# Shaping a minibinder against ribosomal protein bS20

The target is small ribosomal subunit protein bS20 from Cyanothece sp.

Target sequence: MANIKSAIKRVEITERNRLHNKSYKSAVKTLTKKYFDAVAAYSASPSNDALQAAQTSLSAAFSKIDKAVKRGVIHRNNGARKKARLARALNRHLANAAS

Starting binder: QSEIEKIVKAIEVYIEILNDLRRELENAKKRLAKSKDEFEQFMLEVMIEILEDEAYNVRQAIEELKKELEKLLKKHQ

Modelled complex:
């Protein structure tokens, strides 16, 4: 009897988390798009200002991914991998500019 | 409604939820395989990871409900 109620509750929590997951996914999408746009702008016209804008956008995306990990939306190991992917996108262009 | 009817109905609803999640997951994977845009690839991978976890949890709950249903059916003959 208690196990049945627990299983039903688990699915109700999963559905509620699905709505929260959608909200976090949307926020990550917005911040990550701004980041990739800033990286593209830096790549097209390198400058210190464009680099700083990309780095600021990267930090904002990192913060949202960390929040998603804290809330259980994204597993911790996946959060670290996602942050590494974002950093590599900018670093490709930093290596070119620095050389 | 009897306890058995409640469990059967819950299983049916949760199977529908699982089917919806699996369809969304399949569509995301198909789109990822065709994608050449780095931003789109990143977001599809985020979506796939979330959907896989959601589907796993729903499937586990269905399995638990099926076990409880089996126990109740044996108890009542």
């Amino acid at each position: 009897m208690a196990n049945i109620k627990s299983a039903i509750k688990r699915v109700e929590i999963t559905e509620r988390n699905r709505l929260h997951n959608k909200s976090y996914k949307s926020a990550v999408k917005t911040l990550t798009k701004k980041y990739f746009d800033a990286v593209a702008a830096y790549s097209a016209s390198p400058s210190n200002d464009a680099l700083q804008a990309a780095q600021t956008s990267l930090s904002a995306a990192f913060s949202k991914i960390d929040k998603a990990v804290k809330r259980g939306v994204i597993h911790r190991n996946n959060g670290a991998r996602k942050k590494a992917r974002l950093a590599r996108a900018l670093n490709r262009h930093l290596a070119n500019a620095a050389s | 409604q009897s306890e058995i009817e409640k469990i059967v109905k819950a299983i049916e609803v949760y199977i529908e939820i699982l089917n919806d999640l699996r369809r969304e997951l399949e569509n995301a994977k198909k789109r990822l395989a065709k994608s050449k845009d780095e931003f789109e690839q990143f977001m599809l991978e985020v979506m796939i990871e979330i959907l896989e976890d959601e589907a796993y949890n729903v499937r586990q709950a269905i399995e638990e409900l099926k076990k409880e249903l089996e126990k109740l059916l044996k108890k009542h003959q």

All structures, and the effect of every sequence change, are computed predictions rather than measurements.

## The binder's second helix

Are the binder swaps E38P, F39L and E45R likely to hurt the interaction? Yes, it is predicted to be far weaker than with the reference, the best design so far, which here is the starting binder.

Originally, binder E38 and E45 form salt bridges with target R92 and R85, while binder F39 rests against target T32, K33 and F36. The swaps remove both acids and shrink the ring to a leucine. No reliable pose emerges, so the blame cannot be divided.

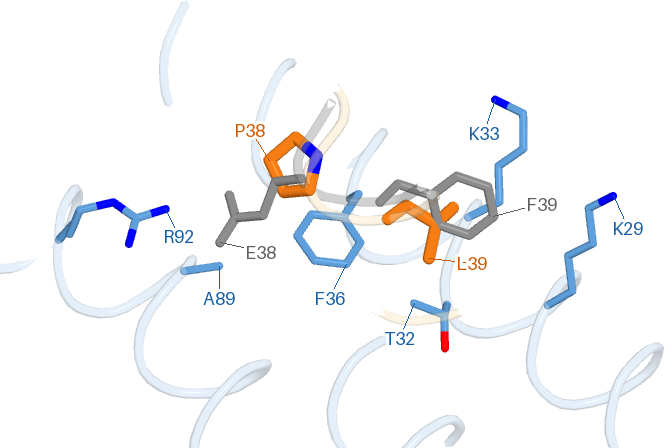
F39L and E38P overlaid on the earlier pose near target T32, F36 and R92, with old side chains gray, new ones orange and target residues blue. Here and below, any dashes link polar atoms that lie close in one sampled model; a bond that most other predictions lack is treated as absent in the text.

Imagine the reference with F42R, E49I and L65H. How would its affinity compare? Predicted affinity is far lower.

Binder F42 normally nestles among target T32, K82, R85 and L86, where arginine would meet like charges. Isoleucine cannot replace the bonds from binder E49 to target N78, R81 and K82, and histidine puts a polar group where binder L65 meets target A7. Any of these could matter, but the pose is too uncertain to tell.

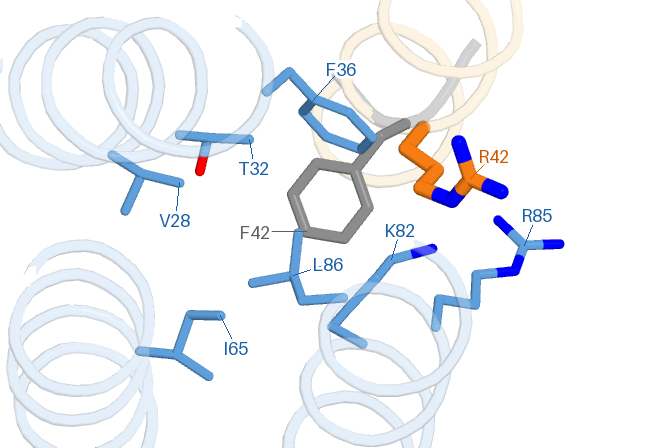
F42R overlaid on the earlier pose, among target T32, K82, R85 and L86.

How does a variant with M43Y and V46F fare? It fares better in the prediction and becomes the reference.

Binder V46 reaches only target K82, whereas phenylalanine also reaches V28 and I74. Binder Y43 keeps methionine's contact with target K29 but gives up V28. The larger ring at 46 plausibly fills a hydrophobic hollow, though the swaps share the credit.

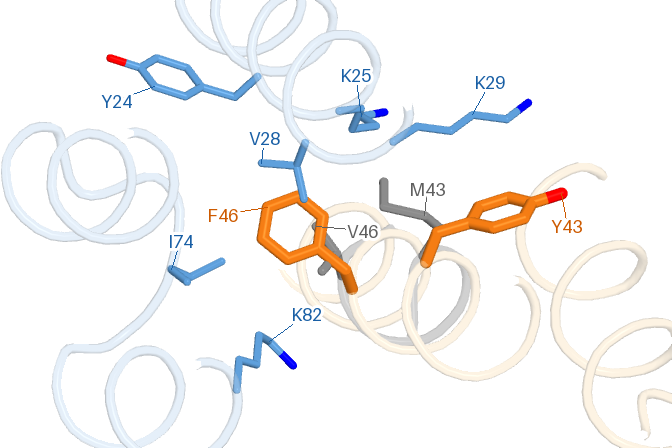
V46F and M43Y beside target V28, K29, I74 and K82.

Would E45P, F46L and L65F hurt the interaction? Yes, they likely do.

Leucine at 46 retains target I74 and K82 but loses V28. Proline at 45 drops the salt bridge to target R85 and may strain the helix. Binder F65 meets target A7 and V11 just as leucine does, with no evident gain.

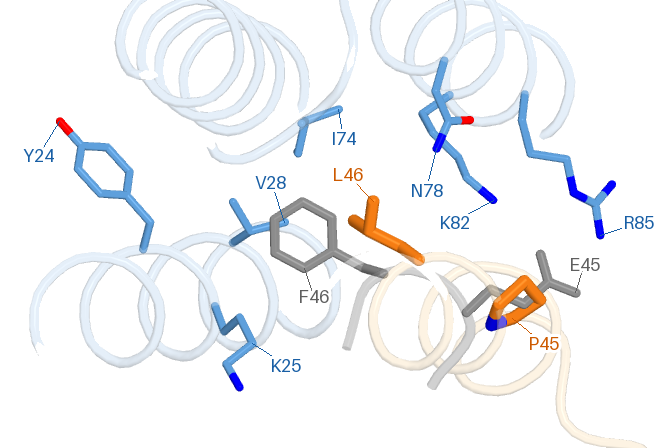
F46L and E45P near target V28, I74, K82 and R85.

Suppose the reference carries E45H and E54R. What happens to affinity? It is predicted to fall sharply.

Binder E54 hydrogen-bonds to target N21 and pairs with K25. Arginine loses both bonds and sits near the positive charge of target R18, a likely source of repulsion. Binder H45 only grazes target K82 and R85, without a salt bridge.

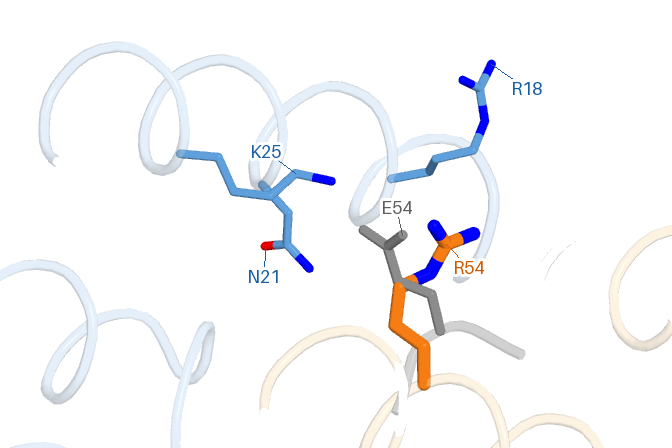
E54R facing target R18, N21 and K25.

## Contacts along both binder helices

How does the combination of Y14N, I50M and E54D fare? Far worse, according to the prediction.

Binder Y14 lies against target V11 and T14 and bonds to the nearby backbone, while asparagine merely brushes V11. Methionine at 50 loses target I74. The shorter acid at 54 keeps its hydrogen bond to target N21 but no longer pairs with K25. These losses may add up.

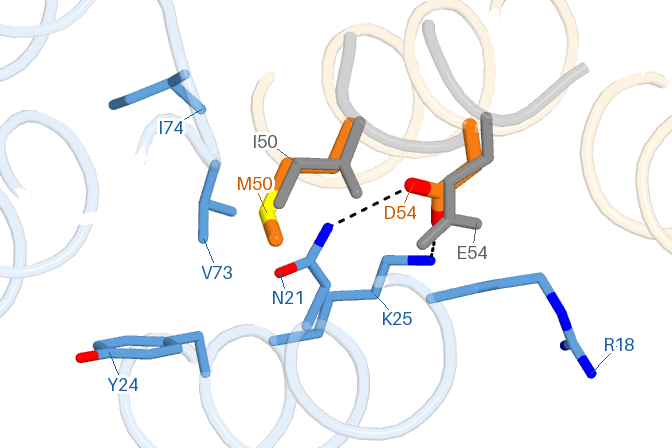
I50M and E54D near target R18, N21, K25 and I74.

Are I7F, I17A and L21W likely to weaken binding? Yes, the prediction is weaker.

Binder position 7 touches target I4 with either side chain. Alanine at 17 loses contact with target R18, and tryptophan at 21 settles against that arginine, which leucine only skimmed. Binder L72 also loses target I4, so the new bulk may shift how the helices sit.

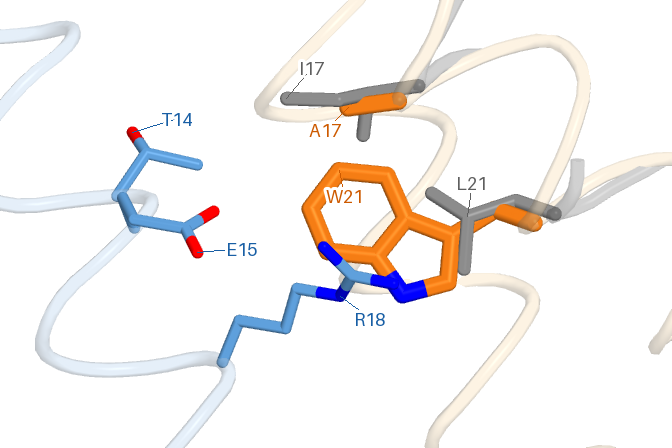
L21W and I17A beside target T14, E15 and R18.

Picture the reference with I17L, E38D and A61D. How would affinity compare? It is predicted to be roughly unchanged, so the reference stays.

Binder L17 preserves the contact with target R18. Aspartate at 38 lets go of target F36 and R92, while aspartate at 61, replacing an alanine that brushes target V11, meets T14. Either the R92 salt bridge is dispensable or its loss is offset.

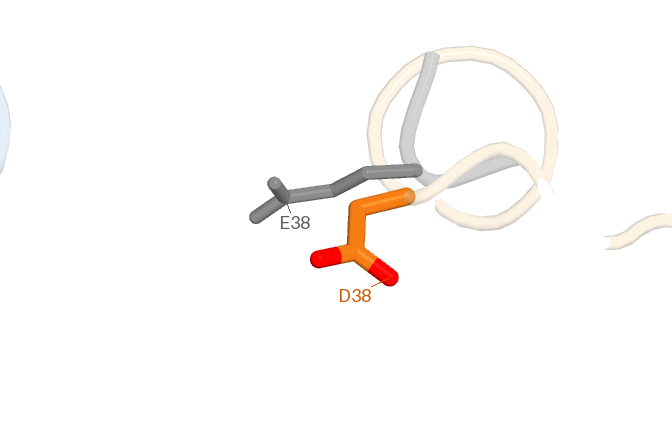
E38D, with the old binder overlaid on the new pose and no target residue near enough to draw.

## Around target V28, T32 and K82

How does a binder with F39W and F46Q fare? It is predicted to fare worse.

Binder W39 retains the contacts with target K29, T32, K33 and F36, adding hydrogen bonds to T32 and the K29 backbone. Binder Q46 bonds to target Y24 but abandons V28 and I74, and binder E49 loses target N78. The new hydrogen bonds apparently cannot make up for these losses.

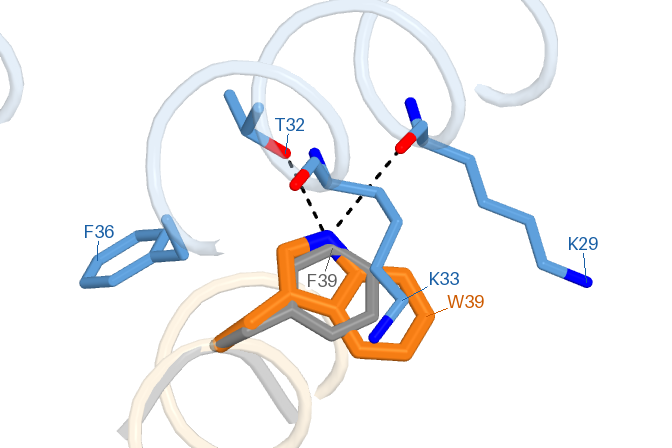
F39W against target K29, T32, K33 and F36.

Does pairing F46Q with E38Q hurt the interaction? Yes, the predicted damage is large.

Binder Q46 again trades target V28 and I74 for Y24, and the contact with target N78 again disappears. Binder Q38 still touches target F36 but has no charge to pair with R92. The repeated pattern suggests that a polar side chain suits position 46 poorly.

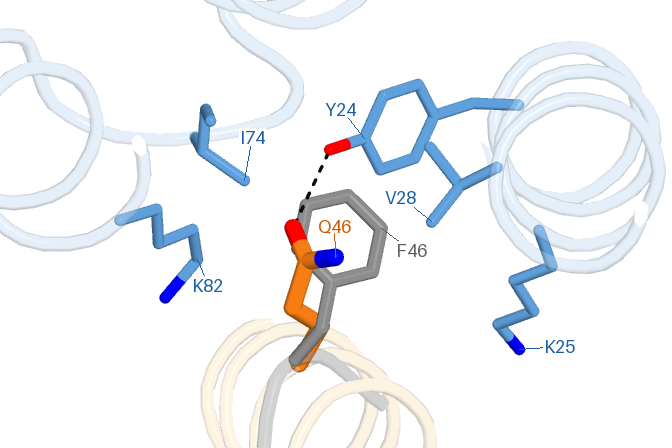
F46Q among target Y24, V28, I74 and K82.

Imagine introducing E45Q, E49D and A61E. Where would affinity stand? Higher, in the prediction, and this design becomes the reference.

Binder E61 forms a salt bridge with target R10, which alanine cannot do. The shorter D49 keeps the bonds to target N78 and K82, and the binder's first helix gains contacts around target A7 and V11. Binder Q45 gives up target R85, and binder E54 gives up target K25, so neither salt bridge seems essential. No single swap can claim the gain.

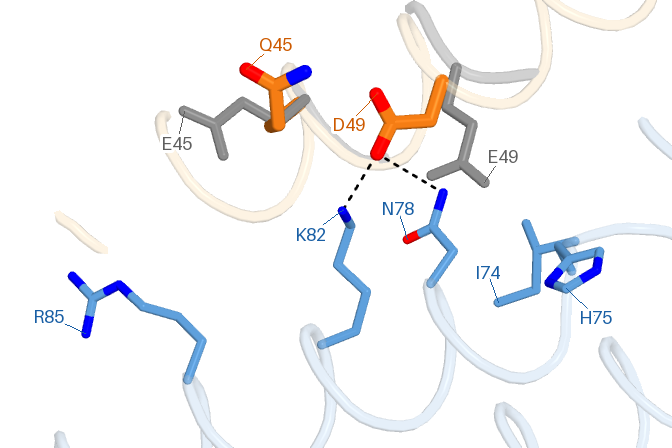
E49D and E45Q near target N78, K82 and R85.

## The target's N-terminal stretch and central patch

How does a variant with K6E and E24Q fare? About equally in the prediction, and neither swap is kept.

Binder position 6 touches target I8 with either charge. Binder E24 has no lasting contact, and glutamine only skims target R18 and K25. Both positions appear peripheral.

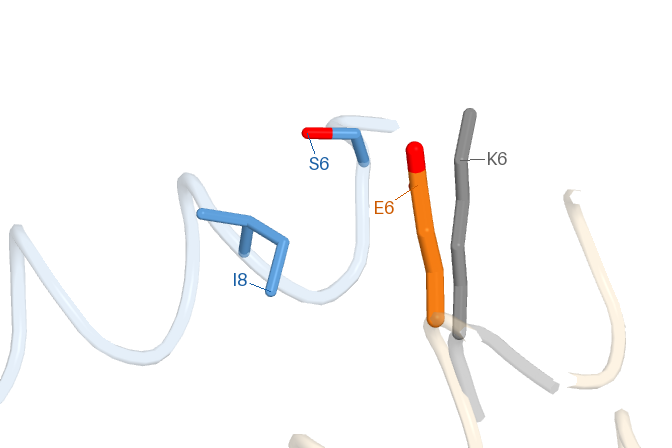
K6E next to target S6 and I8.

Would A10G and F46Y harm the interaction? Yes, it is expected to be far weaker.

Binder A10 rests on target A7; glycine loosens that contact and tends to destabilize helices. Tyrosine at 46 retains target V28 and K82 but loses K25 and I74, perhaps because its hydroxyl fits the hollow poorly. Either swap could be responsible.

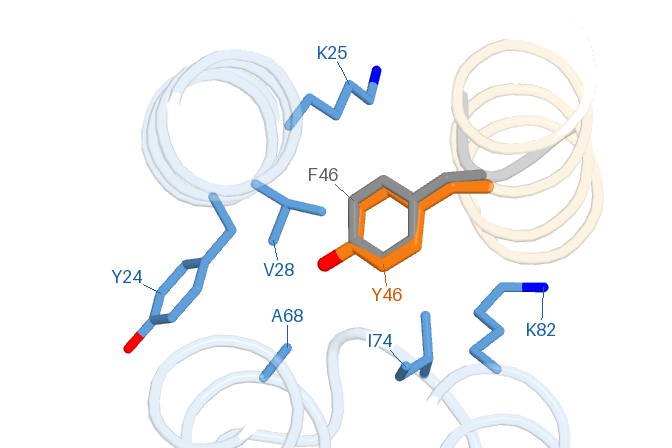
F46Y among target K25, V28, I74 and K82.

Consider the reference with K6E and I50V. How would affinity compare? Predicted affinity is comparable, and the reference stands.

Binder position 6 again stays on target I8. Valine at 50 loses target I74 but holds N21, K25 and V73, and binder E64 gains a salt bridge with target R10. A slightly smaller hydrophobic residue seems acceptable at 50.

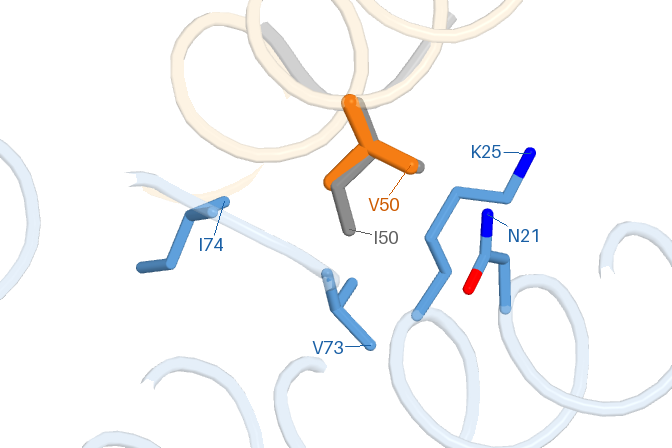
I50V beside target N21, K25, V73 and I74.

How does the pair D53M and L65T fare? Worse, in the prediction.

Binder D53 has no persistent partner in the reference, and methionine finds target V73 and H75. Threonine at 65 exchanges leucine's packing against target A7 and R10 for a hydrogen bond to R10. Binder A10 also loses target A7, so looser packing at this end may outweigh the additions.

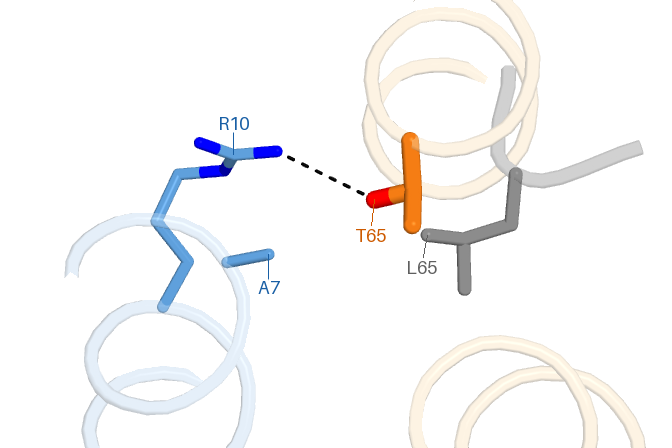
L65T near target A7 and R10.

Are Y14F and N57K likely to hurt the interaction? No, they should actually help, and the variant becomes the reference.

Without its hydroxyl, binder residue 14 loses its hydrogen bonds to target T14 and the backbone of R10 and V11, yet the ring packs against those same residues. Binder K57 grazes target G72, where asparagine has no stable contact. Ring packing may matter more here than hydrogen bonding, though the contacts do not clearly explain the gain.

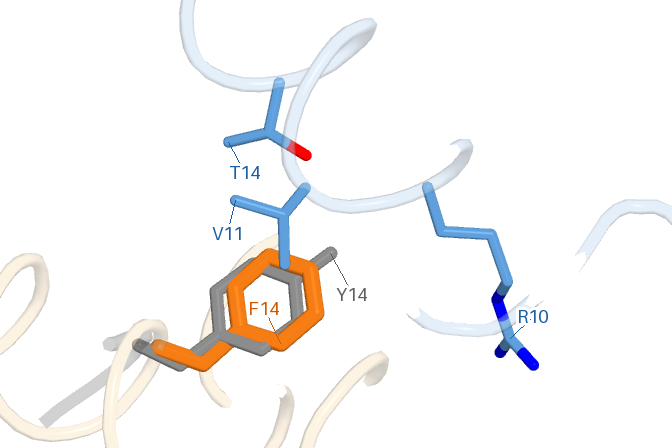
Y14F against target R10, V11 and T14.

## What the target wants

The best design carries Y14F, M43Y, E45Q, V46F, E49D, N57K and A61E. It has a confidently modelled interface and is predicted to bind far better than the starting binder.

Final sequence: QSEIEKIVKAIEVFIEILNDLRRELENAKKRLAKSKDEFEQFYLQFMIDILEDEAYKVRQEIEELKKELEKLLKKHQ

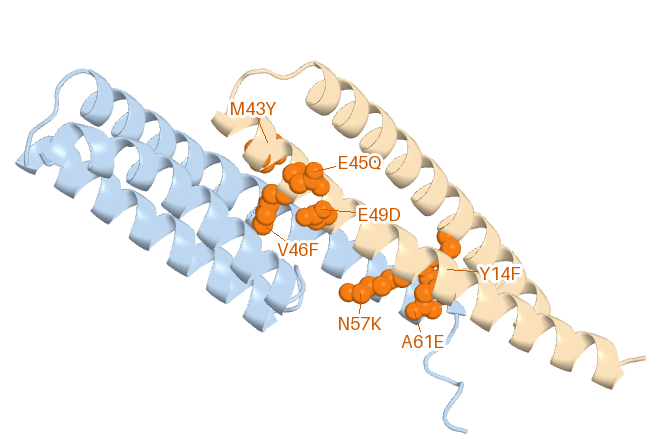
The final complex, with the target pale blue, the binder pale orange and side chains changed from the start shown as orange spheres.

The predictions favor an aromatic core on the binder's second helix: F39 against target T32 and F36, F42 near target L86, Y43 on target K29, and F46 against target V28 and I74. Isoleucine or valine suits position 50 beside target V73. Farther along the target, they favor a ring at binder position 14 over target V11, with binder A10 and L65 against target A7.

Around this packing, the favored designs offer acids to a positively charged target. Binder D49 engages target N78 and K82, binder E54 bonds to target N21, and binder E61, E64 and E68 pair with target R10. Acids at 38 and 45 appear less necessary.

Because swaps come in groups, the cautions are inferences. The predictions argue against smaller or more polar replacements for binder F46, arginine at 42, 45 or 54 near the target's own positive charges, proline or glycine at the helical contact positions tried, and trading hydrophobic packing for a hydrogen bond.